# Changing a minibinder against orotidine-5'-phosphate decarboxylase

The target is orotidine-5'-phosphate decarboxylase from a Chloroflexota bacterium.

Target sequence: MDNTMRAYARALFQTLAMDAATVSPYLGGDSIEEFSRFEDRGVYVVCRSSNPGAEDLQHLDARGEPIFLHVAGLAEKLNRHGNIGLVVGATAPEAIADVRRASKLPFLIPGIGAQGGDLSGAVKAAWNGDRASALLSASRSIMFDRNPGRAAETLRTQINSVISTLTP

Starting binder: MPLFAIAFFGGKLVLFASFSEEELEEILTNEEAFDKFYEETSEDLLNLADSVKDPELKKQILEKVERLKKSYEEYKRENPDKF

Here is the predicted structure of the unmutated complex.
Amino acid sequence: MDNTMRAYARALFQTLAMDAATVSPYLGGDSIEEFSRFEDRGVYVVCRSSNPGAEDLQHLDARGEPIFLHVAGLAEKLNRHGNIGLVVGATAPEAIADVRRASKLPFLIPGIGAQGGDLSGAVKAAWNGDRASALLSASRSIMFDRNPGRAAETLRTQINSVISTLTP
Amino acid sequence: MPLFAIAFFGGKLVLFASFSEEELEEILTNEEAFDKFYEETSEDLLNLADSVKDPELKKQILEKVERLKKSYEEYKRENPDKF
């Protein structure tokens, strides 16, 4: 058990009152569980990112699969409280779909505005039949907009419009 | 610095932490950084709430502002010598 991770989880969820946090899979399941034991809070394990350095470890082959798919499997195993998801970069919808084929966990998809992401493609690739399939992070594009509330409602409407094409 | 994500269907607001260990340590050990975090996050959320027309989303945002304020006050009360 990692006492440093326990202290960080308390700081993030209690002291700073955050609803969710990203966590690294690198130290393994016991460090992740220090966060996920806060059952009313979300824990998103970094699975596949879009930065150039992602290829250093995440794409290495292990037993015929890239490491990022092993991370998805680990997160599935650890999800005893239903509060674990995966961070999946939005460089391209294909990257999201790769992880979705292996996991039904909720995704956190960062950088939609910052990476010029394809919103419709990202939503479609992430969809697992559940309204809680994914969170699309757009904090900068919303908070720095001259009308943040309109920006947030527009993004919500755009996401819901894409979802409506995916449901019968 | 403000960190939130909107859930797919329903527009659920989630305050989301993406701090490095160094950034978190700075916020927790430097009173100016701690105060700035709460001030900026609260201001951003109030700004958002003022411009949102959907009453349920506005309510969710205001509830998060109140939770942040409560947590800020409790931490200051419980840790008077930490800063």
């Amino acid at each position: 058990m990692d006492n440093t991770m326990r202290a960080y989880a308390r700081a993030l969820f209690q002291t700073l009152a955050m609803d969710a946090a990203t966590v690294s899979p690198y130290l393994g399941g016991d460090s992740i569980e220090e966060f996920s034991r806060f059952e009313d809070r979300g824990v998103y394990v970094v699975c596949r990112s879009s930065n150039p350095g992602a290829e250093d470890l995440q794409h290495l082959d292990a037993r015929g699969e890239p490491i990022f798919l092993h991370v998805a499997g680990l997160a599935e195993k650890l999800n005893r409280h239903g509060n674990i998801g995966l961070v999946v970069g939005a460089t391209a919808p294909e990257a999201i779909a790769d992880v979705r084929r292996a996991s039904k966990l909720p995704f956190l998809i960062p950088g939609i505005g910052a990476q010029g992401g394809d919103l419709s493609g990202a939503v479609k690739a992430a969809w697992n039949g559940d309204r809680a399939s994914a969170l699309l992070s757009a904090s900068r594009s919303i908070m720095f907009d001259r009308n943040p509330g309109r920006a947030a409602e527009t993004l919500r409407t755009q996401i819901n419009s894409v979802i409506s094409t995916l449901t019968p | 610095m403000p960190l939130f994500a909107i859930a797919f269907f329903g527009g659920k607001l989630v305050l989301f932490a993406s701090f490095s260990e160094e950034e978190l340590e700075e916020i927790l050990t430097n009173e100016e950084a701690f105060d700035k975090f709460y001030e900026e996050t609260s201001e951003d959320l109030l700004n958002l709430a003022d411009s949102v027309k959907d009453p349920e989303l506005k309510k969710q945002i205001l509830e998060k502002v109140e939770r942040l304020k409560k947590s800020y006050e409790e931490y200051k009360r419980e840790n008077p010598d930490k800063f």

All structures and outcomes here are computed rather than measured, with a model's score for the interface standing in for binding.

## 1. Positions 53 and 71

What happens when the binder takes lysine 53 to asparagine and serine 71 to tryptophan? The mutant is far inferior by the score, so the start remains the working design. Position 53 keeps its backbone hydrogen bond to target Glu153. Helical Ser71, however, hydrogen-bonds to the target backbone at Gln14 and Thr15, whereas tryptophan only leans against Gln14 and Ala17. That loss is the likelier cause.

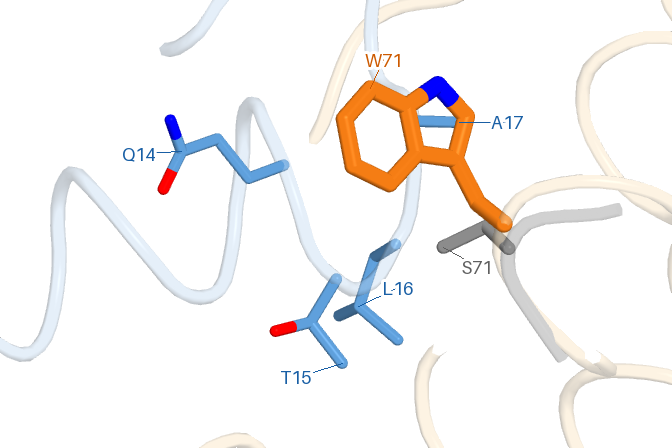
Serine 71 to tryptophan near target Gln14, Thr15 and Ala17, with the old side chain gray, the new orange and the target blue. These views use one predicted model apiece and draw its polar contacts as dashes; the description keeps to bonds found in a majority of the models.

## 2. Positions 14, 18 and 67

How about valine 14 to isoleucine, serine 18 to glutamate and arginine 67 to lysine? The score is about level, and the working design stands. Isoleucine keeps the contact with target Leu135, and position 18 has little to lose. Lysine gives up arginine's hydrogen bond to target Ala17 and salt bridge to Asp19, suggesting that neither is essential.

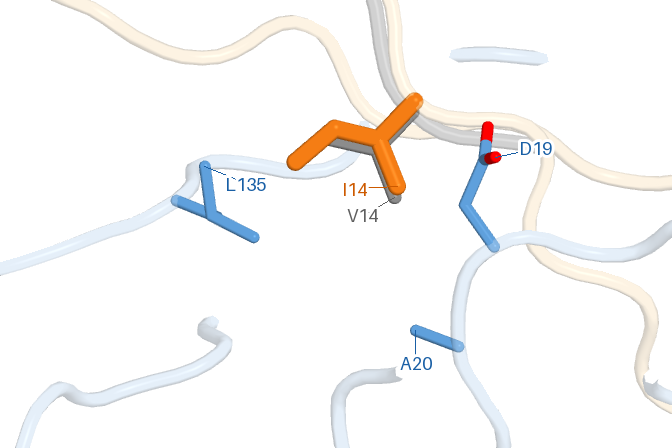
Valine 14 to isoleucine, with target Asp19, Ala20 and Leu135.

## 3. Positions 7, 15 and 48

Where do alanine 7 to glutamine, leucine 15 to phenylalanine and leucine 48 to glycine lead? They give an inferior mutant by the score. Gln7 still meets target Leu135, and Phe15 preserves the backbone pairing with target Asp19 and Ala20. Glycine nearly lets go of target Pro148 and may also loosen the binder's second helix.

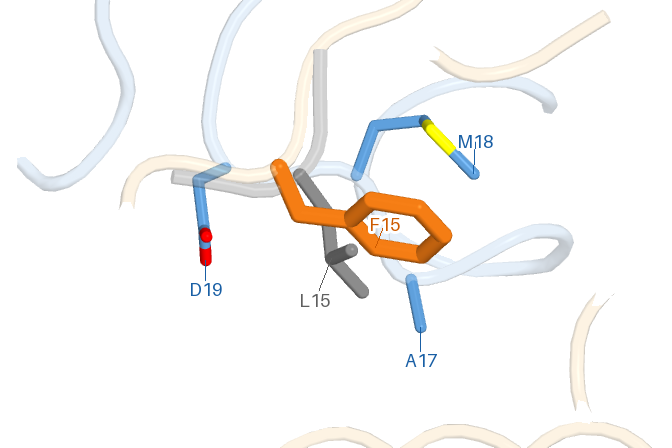
Leucine 15 to phenylalanine, beside target Ala17, Met18 and Asp19.

## 4. Positions 5, 19 and 38

What follows from alanine 5 to leucine, phenylalanine 19 to leucine and tyrosine 38 to tryptophan? The score hardly moves. In the first strand, Leu5 reaches target Ser139 and Ile142. Meanwhile Leu19 draws back from target Leu12 and Leu16, and Trp38 loses tyrosine's hold on Thr15 and Leu16. Gains and losses may cancel.

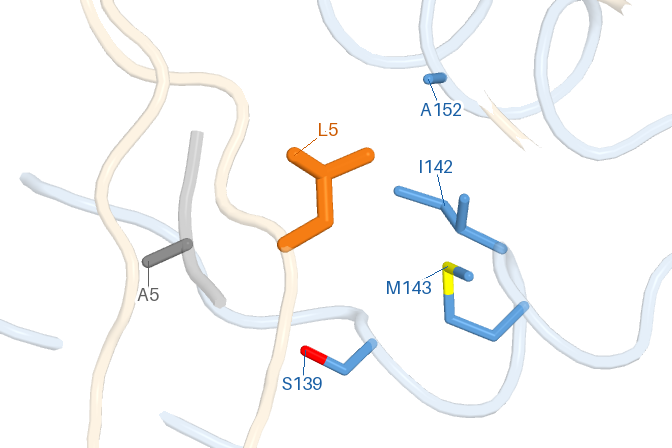
Alanine 5 to leucine near target Ser139 and Ile142, with the old binder overlaid on the new pose.

## 5. Positions 4, 8 and 57

How does the binder take phenylalanine 4 to tyrosine, phenylalanine 8 to tyrosine and leucine 57 to glutamate? It is comparable by the score. Tyr4 keeps phenylalanine's contacts, and Tyr8 settles against target Ala152 and Arg156. Glu57 forms a salt bridge with Arg156, but binder Asp54 loses its own, and the new charge sits near the similarly negative target Glu153.

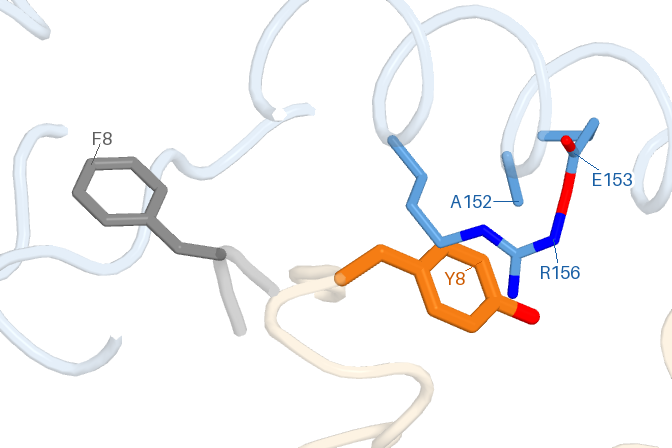
Phenylalanine 8 to tyrosine near target Ala152 and Arg156, with the old binder superimposed.

## 6. Positions 4, 9 and 67

And phenylalanine 4 to histidine, phenylalanine 9 to asparagine and arginine 67 to serine? By the score, this mutant is inferior. His4 loses target Ser139 and Met143, Asn9 trades Arg131 and Ile163 for Ala132 and Leu135, and Ser67 only grazes Ala17. Since mutant 2 tolerates losing arginine's contacts, the missing hydrophobic rings are plausible suspects.

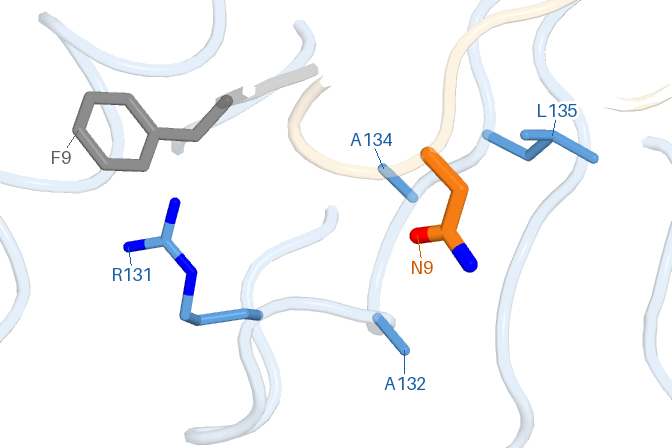
Phenylalanine 9 to asparagine near target Arg131, Ala132 and Leu135, with the old binder overlaid.

## 7. Positions 15 and 48

What comes of leucine 15 to phenylalanine with leucine 48 to alanine? The pair is inferior by the score. This time Phe15 loses the backbone pairing with target Asp19 and Ala20, while alanine scarcely reaches Pro148. As in mutant 3, either position could be responsible.

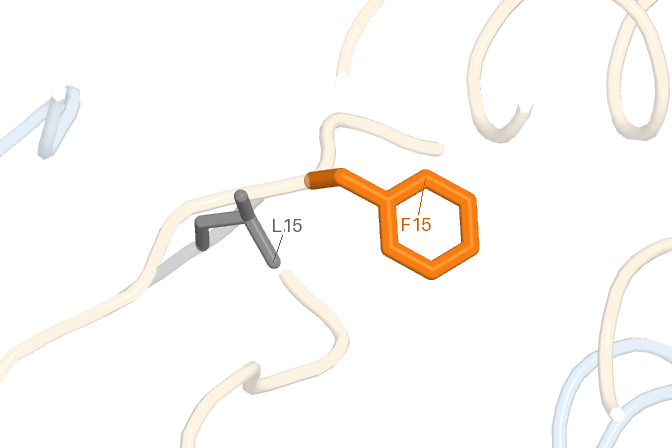
Leucine 15 to phenylalanine with the old binder overlaid, and no target residue near enough to draw.

## 8. Positions 2, 15 and 67

What of proline 2 to phenylalanine, leucine 15 to histidine and arginine 67 to glycine? The result is inferior by the score. Phe2 loses a faint contact with target Met143, His15 keeps the strand pairing and adds Met18, and Gly67 abandons Ala17 and Asp19. A ring at 15 may fit poorly, or glycine may weaken the third helix.

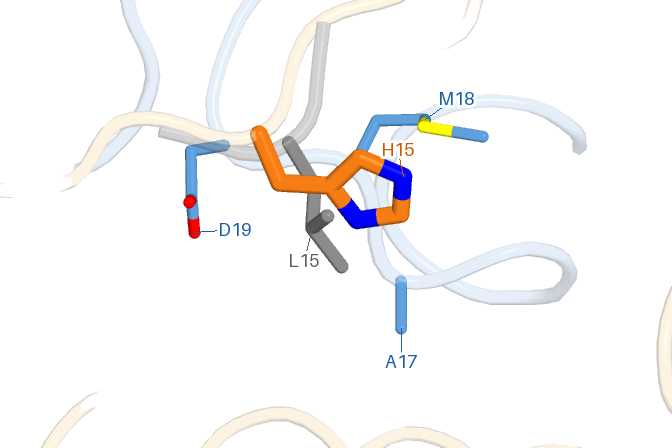
Leucine 15 to histidine, beside target Ala17, Met18 and Asp19.

## 9. Positions 16, 21 and 34

How do phenylalanine 16 to leucine, glutamate 21 to isoleucine and phenylalanine 34 to glutamine fare? The score is essentially unchanged. Leu16 leaves target Thr22 and Tyr44 but stays against Ala20 and Leu108. Ile21 still meets target Tyr8, and Gln34 releases Thr15. Neither aromatic ring appears indispensable.

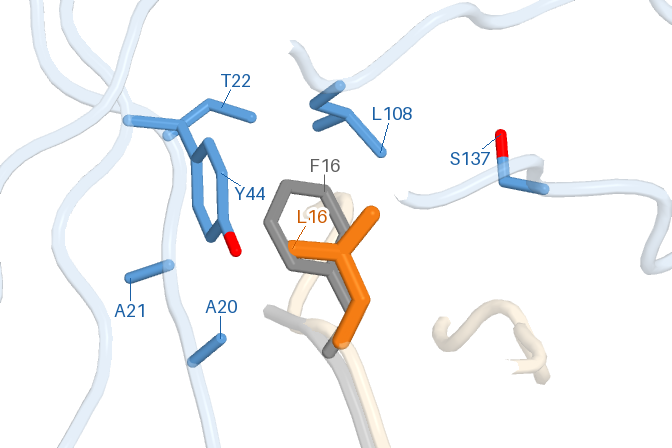
Phenylalanine 16 to leucine, among target Ala20, Thr22, Tyr44 and Leu108.

## 10. Positions 5 and 75

What do alanine 5 to tyrosine and tyrosine 75 to histidine bring? The mutant is on a par by the score. Tyr5 gains contact with target Ser139, and His75 rests on Thr15 as tyrosine does. As with leucine earlier, extra bulk at 5 brings no evident reward.

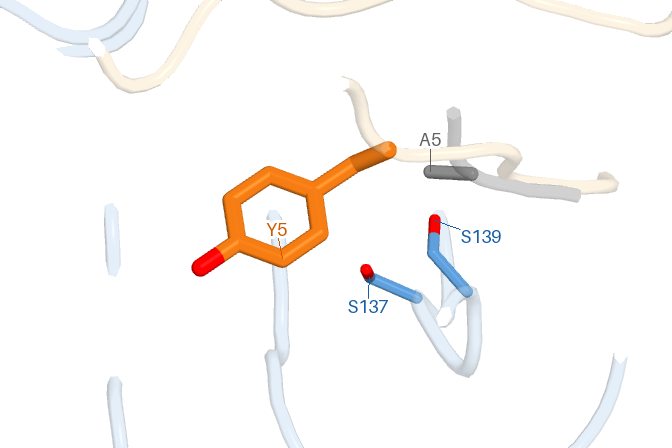
Alanine 5 to tyrosine near target Ser137 and Ser139, with the old binder superimposed.

## 11. Positions 38 and 48

What is the effect of tyrosine 38 to histidine and leucine 48 to phenylalanine? The score stays much the same. Phe48 spreads beyond target Pro148 to Ile142, Met143, Gly149 and Ala152, while His38 retreats from Thr15 and Leu16. The patch around Pro148 seems to have room for a large hydrophobic group.

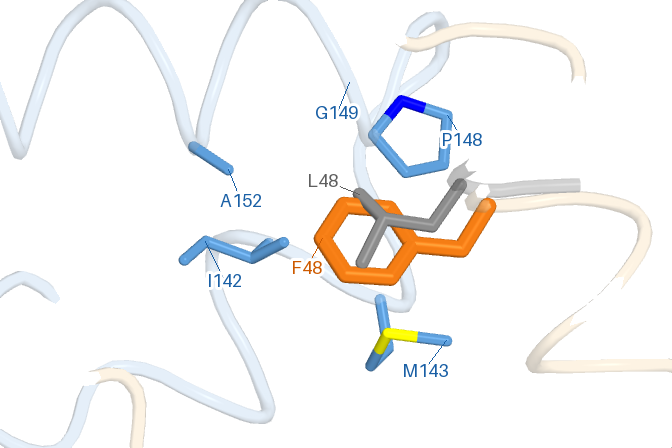
Leucine 48 to phenylalanine, with target Ile142, Met143, Pro148 and Ala152.

## 12. Positions 51 and 53

Do serine 51 to aspartate and lysine 53 to tyrosine matter? By the score, very little. Asp51 lies against target Asn147 and Gly149 but loses serine's hydrogen bond to the Gly149 backbone. In the loop, Tyr53 adds a hydrogen bond to target Arg150 and keeps the backbone bond to Glu153, perhaps making an even trade.

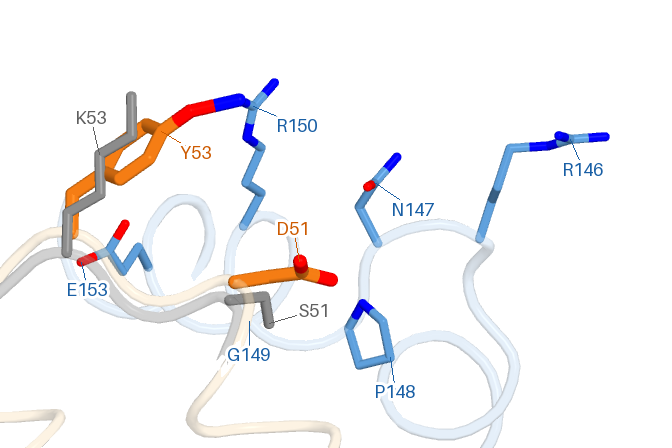
Serine 51 to aspartate and lysine 53 to tyrosine, near target Gly149, Arg150 and Glu153.

## 13. Positions 10, 17 and 21

What about glycine 10 to histidine, alanine 17 to phenylalanine and glutamate 21 to alanine? The score marks this mutant as inferior, leaving the start as the working design. His10 reaches target Ala132, and Ala21 of the binder retains target Tyr8. Phe17 keeps only target Met18, losing the backbone bonds to Ala20 and Thr22. The ring is probably too large to let the strands pair there.

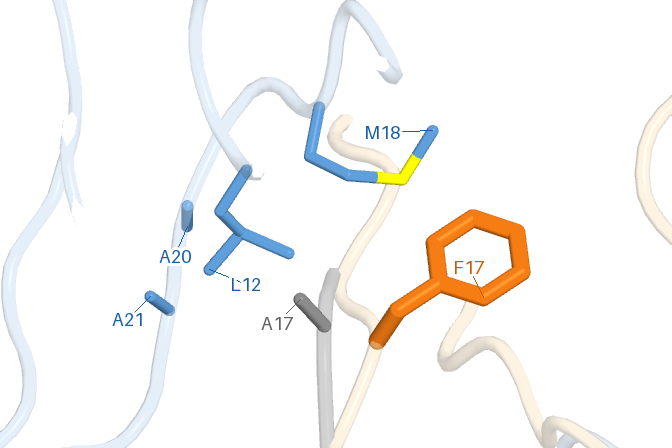
Alanine 17 to phenylalanine, among target Leu12, Met18, Ala20 and Ala21.

## 14. Positions 16, 31 and 48

How does the binder respond to phenylalanine 16 to valine, glutamate 31 to alanine and leucine 48 to methionine? It is superior by the score and becomes the working design. Val16 makes a smaller contact, with target Ala20 and Ala21, Met48 keeps Pro148, and position 31 remains off the interface. Valine's preference for strands may help, but the contacts do not explain the gain.

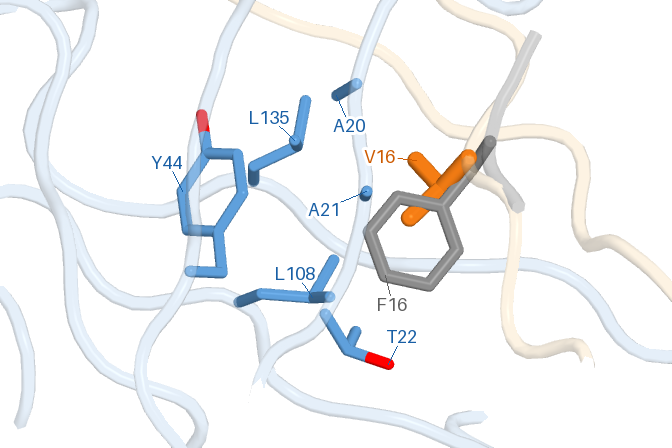
Phenylalanine 16 to valine, with target Ala20, Ala21, Thr22 and Tyr44.

## 15. Positions 16 and 44

What happens next with valine 16 to aspartate and aspartate 44 to phenylalanine? The mutant roughly ties the working design by the score and is not kept. Asp16 adds hydrogen bonds to target Ala21 and Thr22, and Phe44 extends from Met143 to Pro148. The cost of burying a charge could offset these gains.

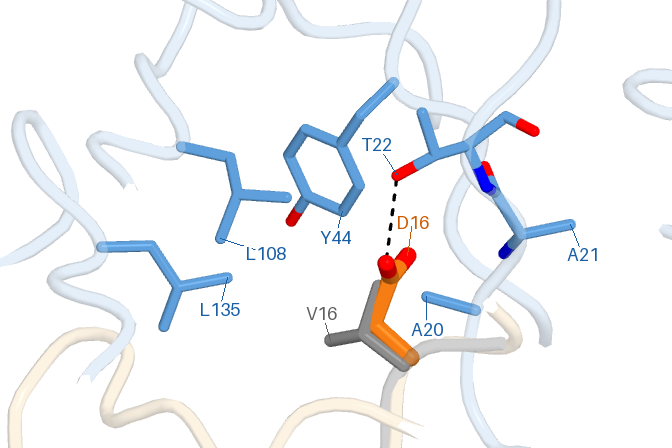
Valine 16 to aspartate, near target Ala20, Ala21 and Thr22.

## 16. Positions 5 and 34

Where do alanine 5 to serine and phenylalanine 34 to leucine leave us? With a superior score and a new working design. Ser5, like alanine, only brushes the target near Ser137, and Leu34 largely withdraws from Thr15 and Leu16. Binder Ile6 gains target Ile142, but the contacts offer no clear explanation.

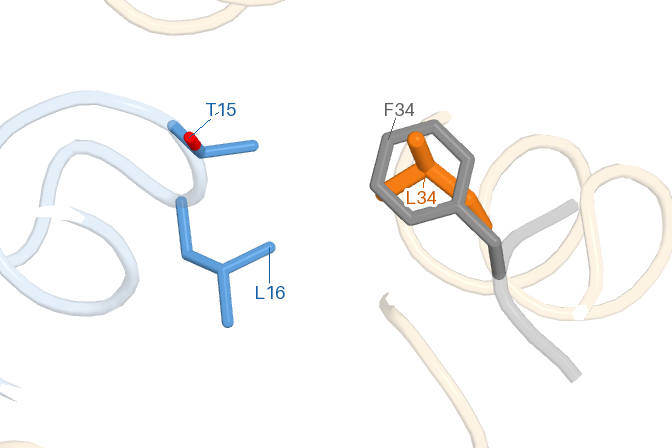
Phenylalanine 34 to leucine, beside target Thr15 and Leu16.

## 17. Positions 14 and 41

What do valine 14 to isoleucine and threonine 41 to isoleucine do? The mutant is superior by the score, and both changes enter the working design. Ile14 shifts from target Leu135 to Asp19. Where threonine has no steady contact, Ile41 reaches from the second helix to the hydrophobic target residues Leu16 and Met18. This is the likelier benefit, since mutant 2 also carries Ile14 without a gain.

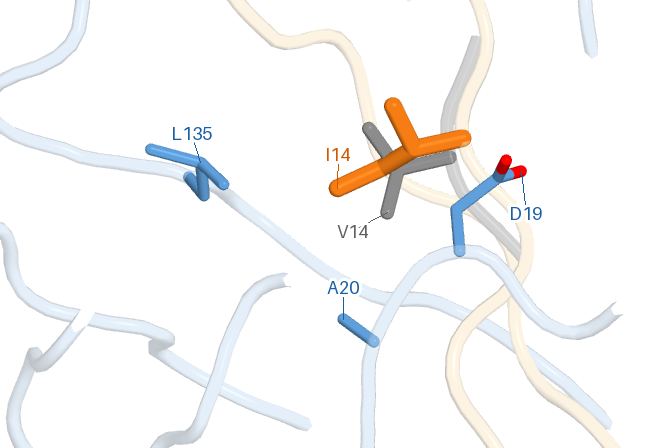
Valine 14 to isoleucine, with target Asp19, Ala20 and Leu135.

## 18. Positions 67 and 72

How do arginine 67 to glutamate and tyrosine 72 to phenylalanine compare? They are inferior by the score and are dropped. Glu67 touches target Ala17, which arginine by now only skims, but Phe72 loosens from Thr15, and binder Pro2 loses Ser139, Met143 and Phe144. Removing the hydroxyl or reversing the charge may shift the pose.

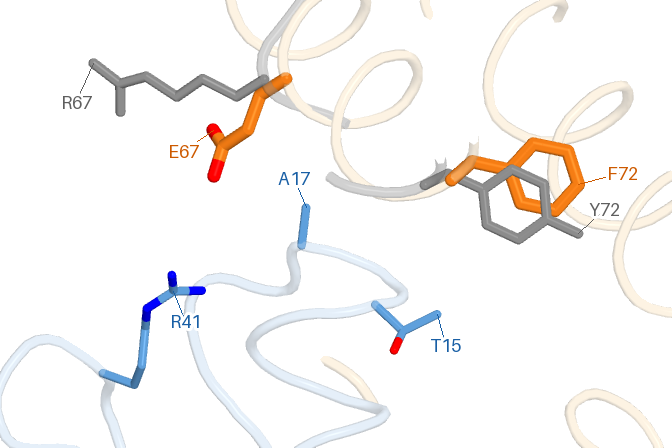
Arginine 67 to glutamate and tyrosine 72 to phenylalanine, near target Thr15, Ala17 and Arg41.

## What this target wants

The best design is mutant 17, which includes the changes from mutants 14 and 16. It is far superior to the start by the score, with a confidently predicted interface.

Final binder: MPLFSIAFFGGKLILVASFSEEELEEILTNAEALDKFYEEISEDLLNMADSVKDPELKKQILEKVERLKKSYEEYKRENPDKF

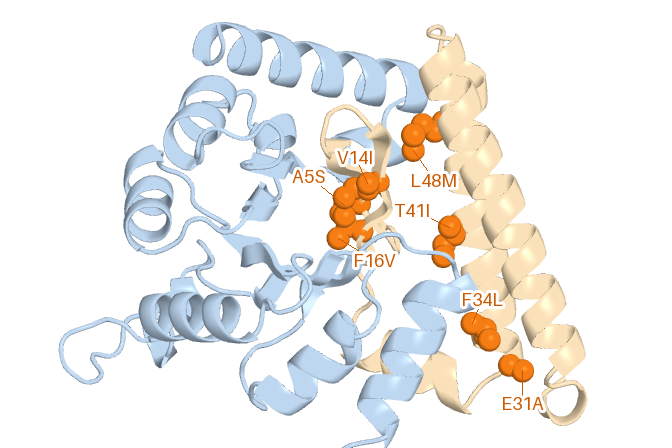
The final complex, with the target pale blue, the binder pale orange and the changed side chains as orange spheres.

The predictions favor two binder strands that pair with the target's backbone: Ile6 with target Ala138, and Leu15 and Ala17 with target Asp19 and Ala20. They favor leucine at 15, a compact residue such as valine at 16 and a small one at 17.

Around these strands, they favor hydrophobic side chains: binder Phe19 and Ile41 against target Leu16, Phe4 against Met143, Phe9 against Leu135, and a sizeable residue such as Met48 against Pro148. Polar contacts complete the modelled interface, with binder Ser71 bonding to the target's Gln14 backbone, Asp54 to Arg156 and Lys64 to Asp19.

The predictions argue against rings at 15 or 17, tryptophan at 71, glycine or alanine at 48, and serine, glycine or glutamate at 67. Each appears only alongside other changes, so these cautions remain inferences.